Engineer: The target is the flagellar protein FliT from Schwartzia succinivorans: MEHDAKTLWGKFSVLTEEMRRFLTKEDIDQYLELEHQRETVYDLIKALDKDDFRTSEEGQEMLARLKPIEEGMIRDAQIWLNKSRSHNNRVQGYGNIGGFRPQGNIFNKGF

The starting nanobody, numbered sequentially like the target, is: QVQLQESGGGLVQAGGSLRLSCAASGNLNIFSRPGWYRQAPGKEREFVAGITYRGRTSYADSVKGRFTISRDNAKNTVYLQMNSLKPEDTAVYYCAVRNPPSILSDDPPDYWGQGTQVTVSS

Analyst: Every structure and binding verdict here comes from computation, not measurement.

Engineer: What does P109A do? The binder's P109, in CDR3, has no stable contact with the target.

Analyst: Predicted affinity rises, so this becomes the parent. Alanine makes no contact either, but the pose moves: binder F31 reaches target I28, and binder L104's backbone hydrogen-bonds to target E70. Removing proline may let the loop settle differently.

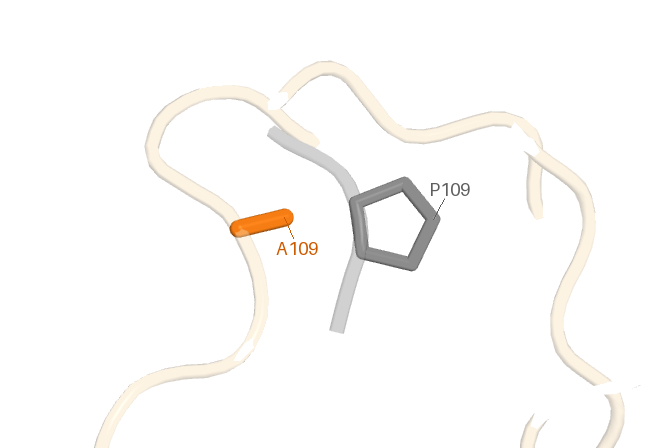
P109A has no target residue near enough to draw; close-ups show old side chains in gray, new ones in orange and target residues in blue. Throughout, dashed lines are the polar contacts of just the one model drawn; the discussion ignores those that don't recur across predictions.

Engineer: And S105R, where the CDR3 serine grazes target E70?

Analyst: It ranks far worse and is dropped. No reliable pose emerges, so there are no contacts to explain why.

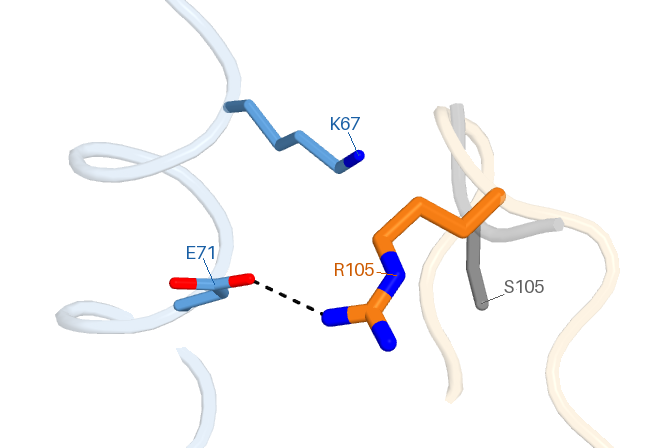
S105R is shown with target K67 and E71.

Engineer: Next is R33K/P34M/R56Y. In CDR1, R33 forms a salt bridge with target E35 and P34 is free. In CDR2, R56 lies against target H36 and hydrogen-bonds to it.

Analyst: The modelled interface improves, and all three edits carry forward. K33 pairs with target E39 instead, while M34 makes no contact. Y56 rests against target H36 and hydrogen-bonds to target E33. Both new pairings are plausible contributors, but no edit can take sole credit.

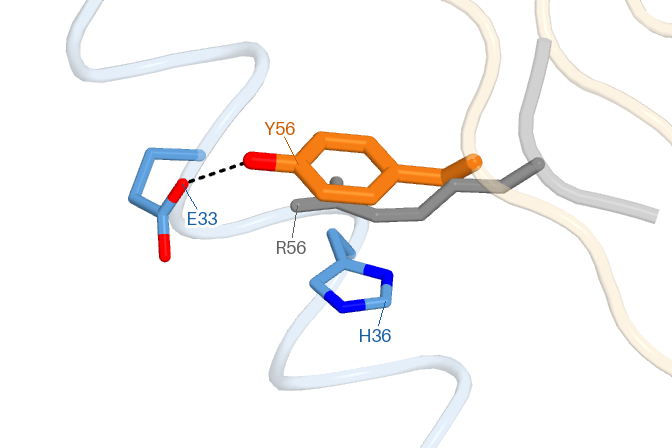
R56Y is shown with target E33 and H36.

Engineer: What about L28I/S58H/I103N? L28 and S58 have no steady partners. I103, in CDR3, nestles among target F12, R38, E39 and Y42, its backbone bonded to E70.

Analyst: The mutant comes out far behind in the prediction. Binder I28 stays free, H58 hydrogen-bonds to target D43, and N103 adds hydrogen bonds to target R38 and Y42. However, binder R98 loses its salt bridge to target E39. A polar amide may suit that partly aromatic site poorly, though the edits aren't separated.

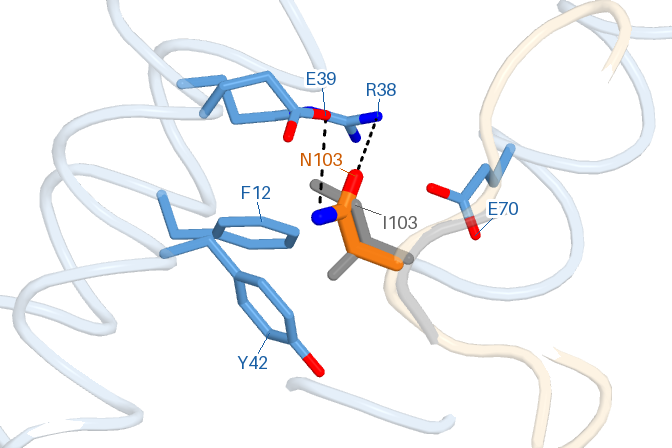
I103N is shown with target F12, R38, E39, Y42 and E70.

Engineer: How does Y56S fare, given the tyrosine's contacts with target E33 and H36?

Analyst: Predicted affinity falls sharply. The pose shifts and serine only brushes target H36, probably being too short to cover it or reach E33.

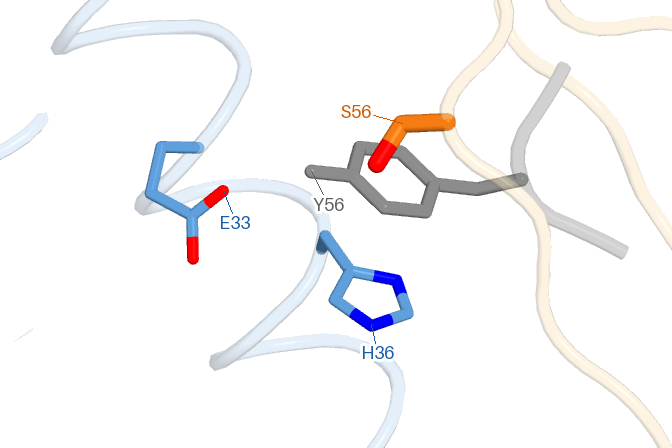
Y56S is shown with target E33 and H36.

Engineer: And Y56F, replacing that same tyrosine?

Analyst: It ranks worse than the parent, though by less than serine. Phenylalanine just skims target E33 and H36 in a shifted pose. This suggests that both the ring and its hydroxyl contribute in this parent.

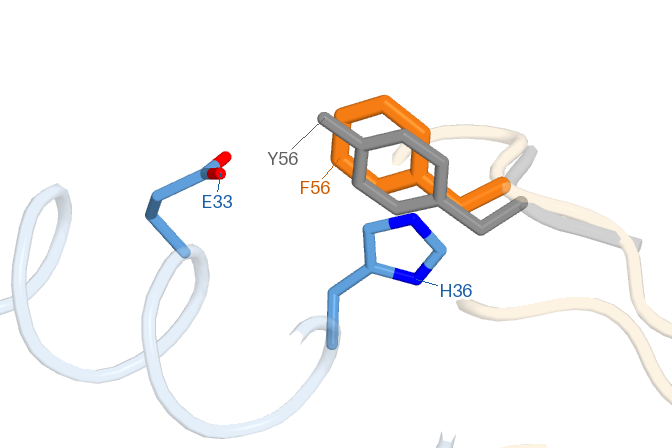
Y56F is shown with target E33 and H36.

Engineer: What about R54E? This CDR2 arginine leans on target L32 and hydrogen-bonds to the backbone of target D29.

Analyst: The modelled interface deteriorates badly. Glutamate still touches target L32, but the hydrogen bond goes, as does binder R98's bridge to target E39. Negative charge is probably unwelcome near the target's acidic D29 and E33.

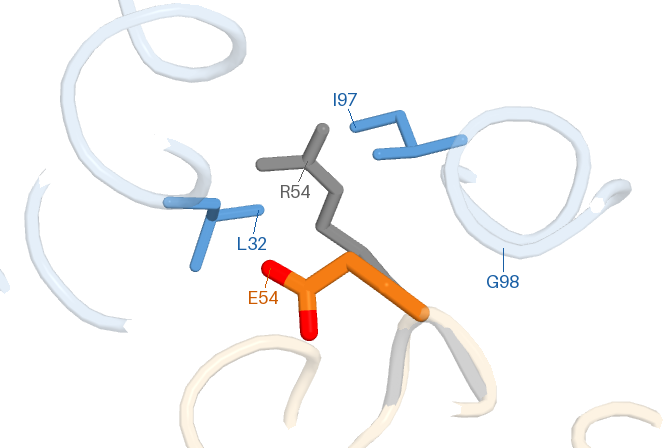
R54E is shown with target L32, I97 and G98, the old binder overlaid on the new pose.

Engineer: Then S105I, at the serine that skims target E70?

Analyst: It is far inferior by the score. Isoleucine makes only glancing contact with target I74, while binder R98 loses target E39 and binder L104 loses target K67. Extra bulk here may displace the loop.

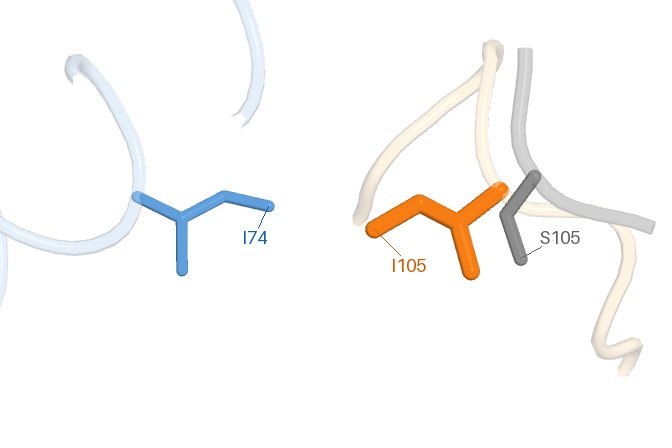
S105I is shown with target I74.

Engineer: Consider L28N/I30K/K33R, all in CDR1. L28 is free, I30 lies against target L32, W80 and F111, and K33 pairs with target E39.

Analyst: Predicted affinity drops steeply. N28 stays free and R33 keeps the salt bridge, but K30 hardly reaches target I28, D29 and L32. Binder R98 again loses target E39. Putting a charge on a hydrophobic patch is the likeliest problem, although it isn't isolated.

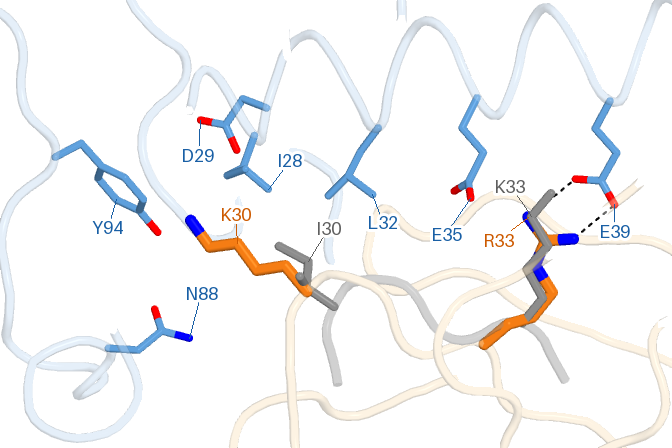
I30K/K33R is shown with target residues including I28, D29, L32, E35 and E39.

Engineer: What does I103S do by itself? The isoleucine sits among target F12, R38, E39 and Y42.

Analyst: That mutant ranks far worse. Serine holds no stable contact, and the binder takes a different pose altogether. Together with the asparagine mutant, this suggests that a sizeable hydrophobic side chain here anchors CDR3.

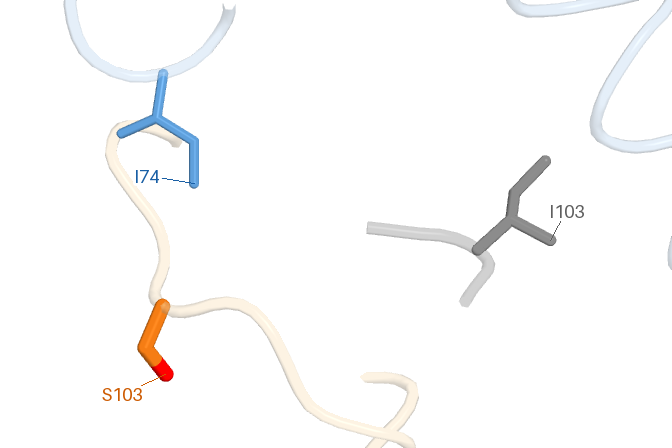
I103S is shown with target I74, the old binder overlaid on the new pose.

Engineer: Next is P100H, in CDR3, where proline makes only faint contact with target I74.

Analyst: It comes out ahead in the prediction and becomes the parent. Histidine settles against target I74. As the pose adjusts, binder F31, T52 and P101 gain target L23, E39 and A77, respectively. Closer packing apparently outweighs the losses: F31 leaves target I28 and L32, and Y56 gives up its hydrogen bond to target E33.

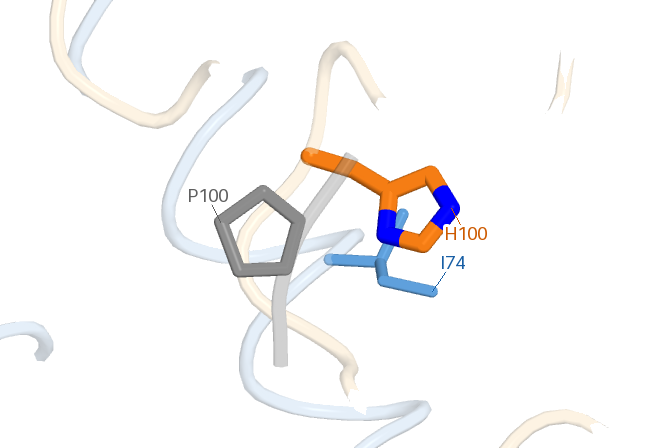
P100H is shown with target I74, the old binder overlaid on the new pose.

Engineer: How about N29Y/F31P/Y59N? In CDR1, N29 touches target L81, and F31 fits among target L23, Y31, A77, W80 and L81. Y59, in CDR2, has no steady partner.

Analyst: The modelled interface deteriorates greatly. Y29 only grazes target Q78 and L81, N59 stays free, and P31 touches just target Y31 and E35. Proline probably cannot fill the hydrophobic pocket as the phenyl ring does, though the other edits may share the blame.

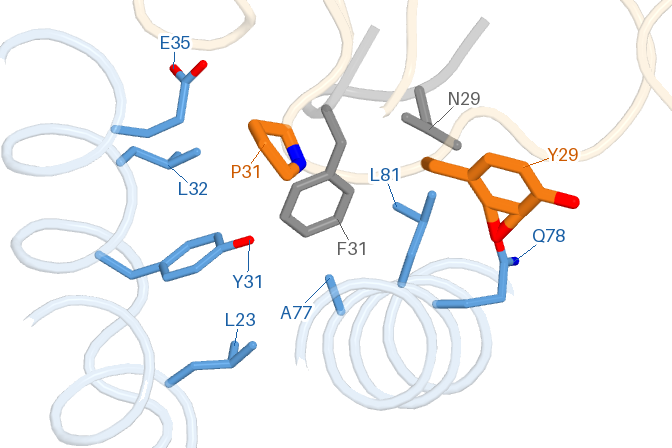
F31P/N29Y is shown with target residues including L23, Y31, E35, A77, Q78 and L81.

Engineer: And Y53Q/S105R/D106S? None of those binder residues steadily contacts the target in this parent.

Analyst: By the score, it is inferior. R105 now finds a place against target E71 and I74, while Q53 and S106 stay free. Binder K33 and T52 lose their packing against target E39, so the new contacts may come at the expense of fit elsewhere.

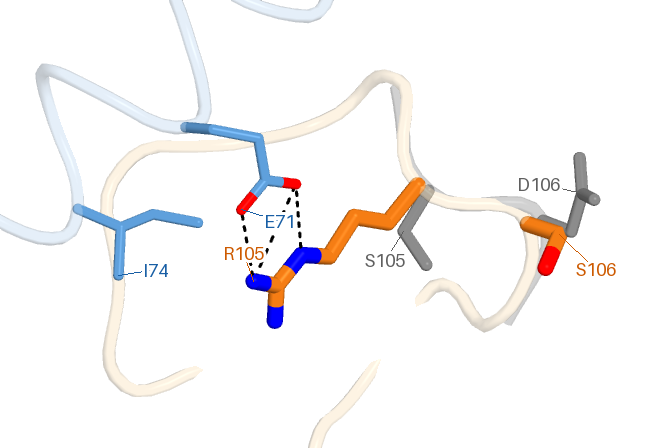
S105R/D106S is shown with target E71 and I74.

Engineer: What about Y53L alone, at that free CDR2 tyrosine?

Analyst: Predicted affinity falls a long way. Leucine reaches target I97, but the pose shifts and binder T52 loses target E39. Those contacts don't readily explain so large a drop.

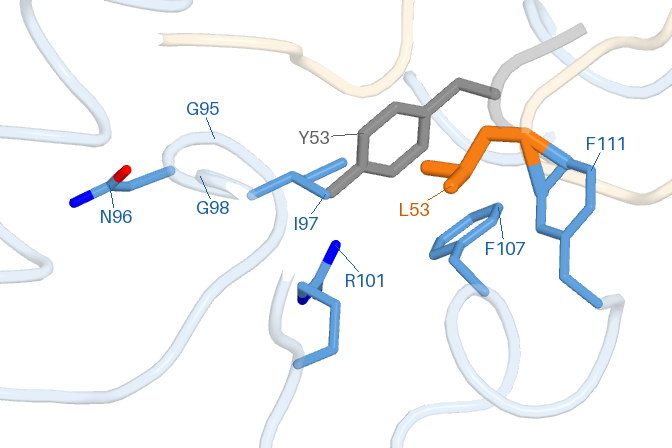
Y53L is shown with target residues including I97, F107 and F111.

Engineer: Next is F31H/R54K/Y59T. F31 occupies its hydrophobic pocket, R54 rests on target L32, and Y59 is free.

Analyst: This ranks worse. H31 hydrogen-bonds to target Y31 and touches E35 and I74, leaving L23, A77, W80 and L81. K54 lies along target L32 and E33, and T59's backbone bonds to target N108. The added hydrogen bonds may not repay the lost hydrophobic burial.

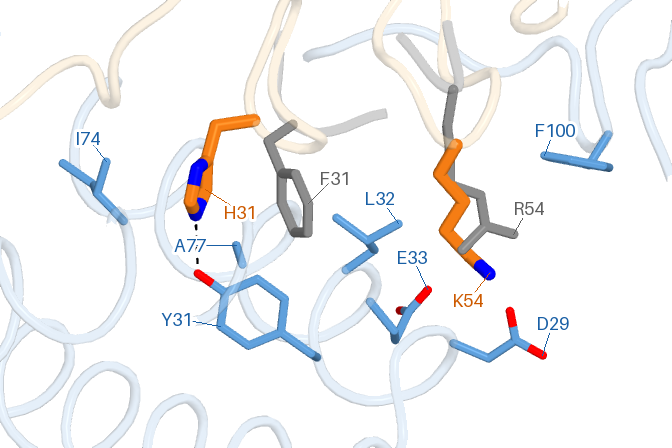
F31H/R54K is shown with target residues including Y31, L32, E33 and I74.

Engineer: What happens with I30L/T57I/L104M? I30 touches target W80, and T57 is free. L104, in CDR3, contacts target W9, F12, L63, L66 and E70, with a backbone hydrogen bond to E70.

Analyst: Predicted affinity is essentially unchanged, so the parent stays. L30 spreads across target I28, Y31, A77, W80 and L81, while I57 stays free. M104 retains only target E70, and binder F31 loses target L23 and Y31. Gains and losses may cancel.

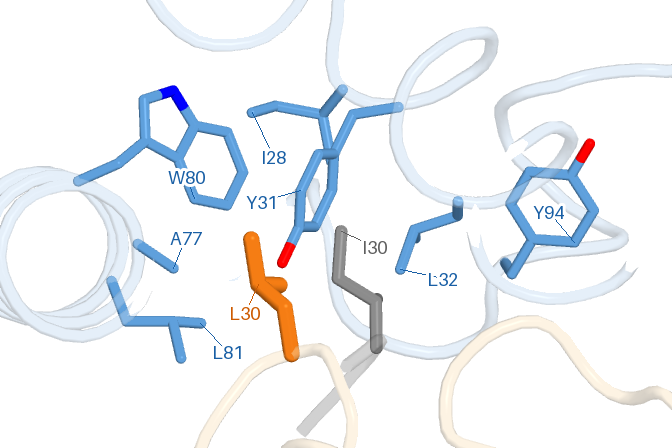
I30L is shown with target residues including I28, Y31, A77, W80 and L81.

Engineer: And F31K/L104Y/P108K? F31 and L104 occupy their hydrophobic sites, while P108, in CDR3, is free.

Analyst: It lands far behind in the prediction. K31 forms a salt bridge with target E70, but loses most of the pocket and approaches the like-charged target R38. Y104 leaves target W9 and F12, bonding to the backbone of L63 and K67. K108 makes no contact. Disrupting both hydrophobic sites probably explains the loss.

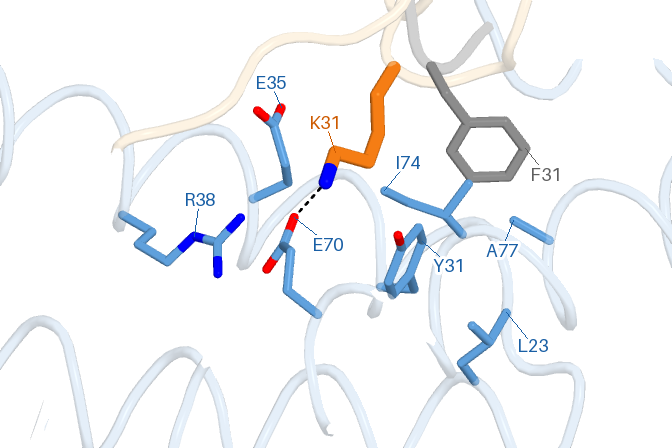
F31K is shown with target residues including L23, Y31, E35, R38 and E70.

Engineer: How about K33R/S58K/S102G? K33 pairs with target E39, and S58 brushes target D43. S102, in CDR3, touches target E70 and I74 and hydrogen-bonds to E70.

Analyst: The modelled interface deteriorates. R33 bridges target E35 and E39, and K58 bridges E39 and D43, though near the positive target K46. G102 loses the hydrogen bond, binder P101 loses its backbone bond to target R38, and binder L104 leaves target W9. A loosened CDR3 may outweigh the extra salt bridges.

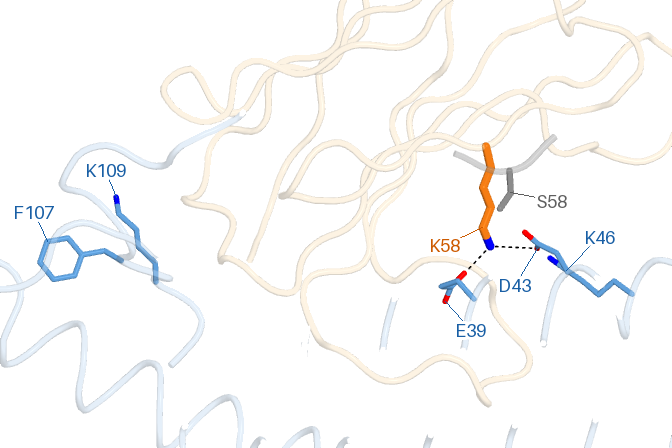
S58K is shown with target residues including E39, D43 and K46.

Engineer: Which design is best overall?

Analyst: The one carrying R33K/P34M/R56Y/P100H/P109A. It ranks far better than the start, with moderate confidence in its predicted interface. Its sequence is: QVQLQESGGGLVQAGGSLRLSCAASGNLNIFSKMGWYRQAPGKEREFVAGITYRGYTSYADSVKGRFTISRDNAKNTVYLQMNSLKPEDTAVYYCAVRNHPSILSDDPADYWGQGTQVTVSS

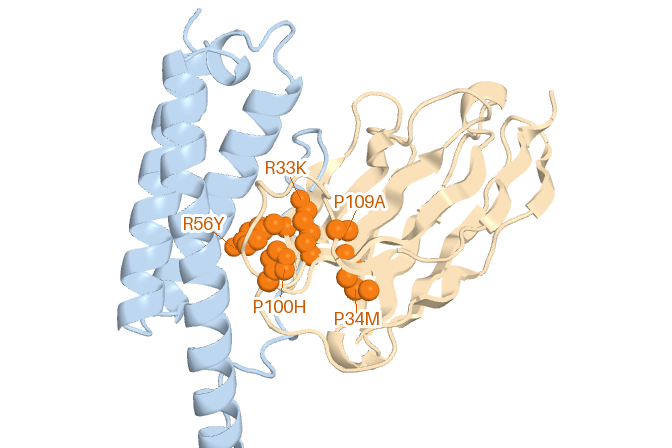
The whole final complex has the target in pale blue, the binder in pale orange and side chains that differ from the start as orange spheres.

Engineer: So what does this target want from a binder?

Analyst: The predictions favor hydrophobic anchors on its helices. Binder I103 sits against target F12, R38 and Y42, with L104 beside it on W9, F12, L63 and L66, and both backbones bond to target E70. Binder F31 fills the pocket around target L23, Y31, A77, W80 and L81, supported by an aliphatic residue at 30, although evidence for these CDR1 positions comes from combined edits.

Around those anchors, the predictions favor binder H100 against target I74, Y56 against target H36, and a small polar S102 bonded to target E70. Positive K33 and R98 complement target E39, and alanine is preferred to proline at binder 109.

They disfavor polar replacements at binder 31 or 103, lysine at 30, negative charge at 54, serine at 56, leucine at 53 and bulk at 105. Extra salt bridges or hydrogen bonds bring no predicted gain in mutants that also disturb the hydrophobic anchors.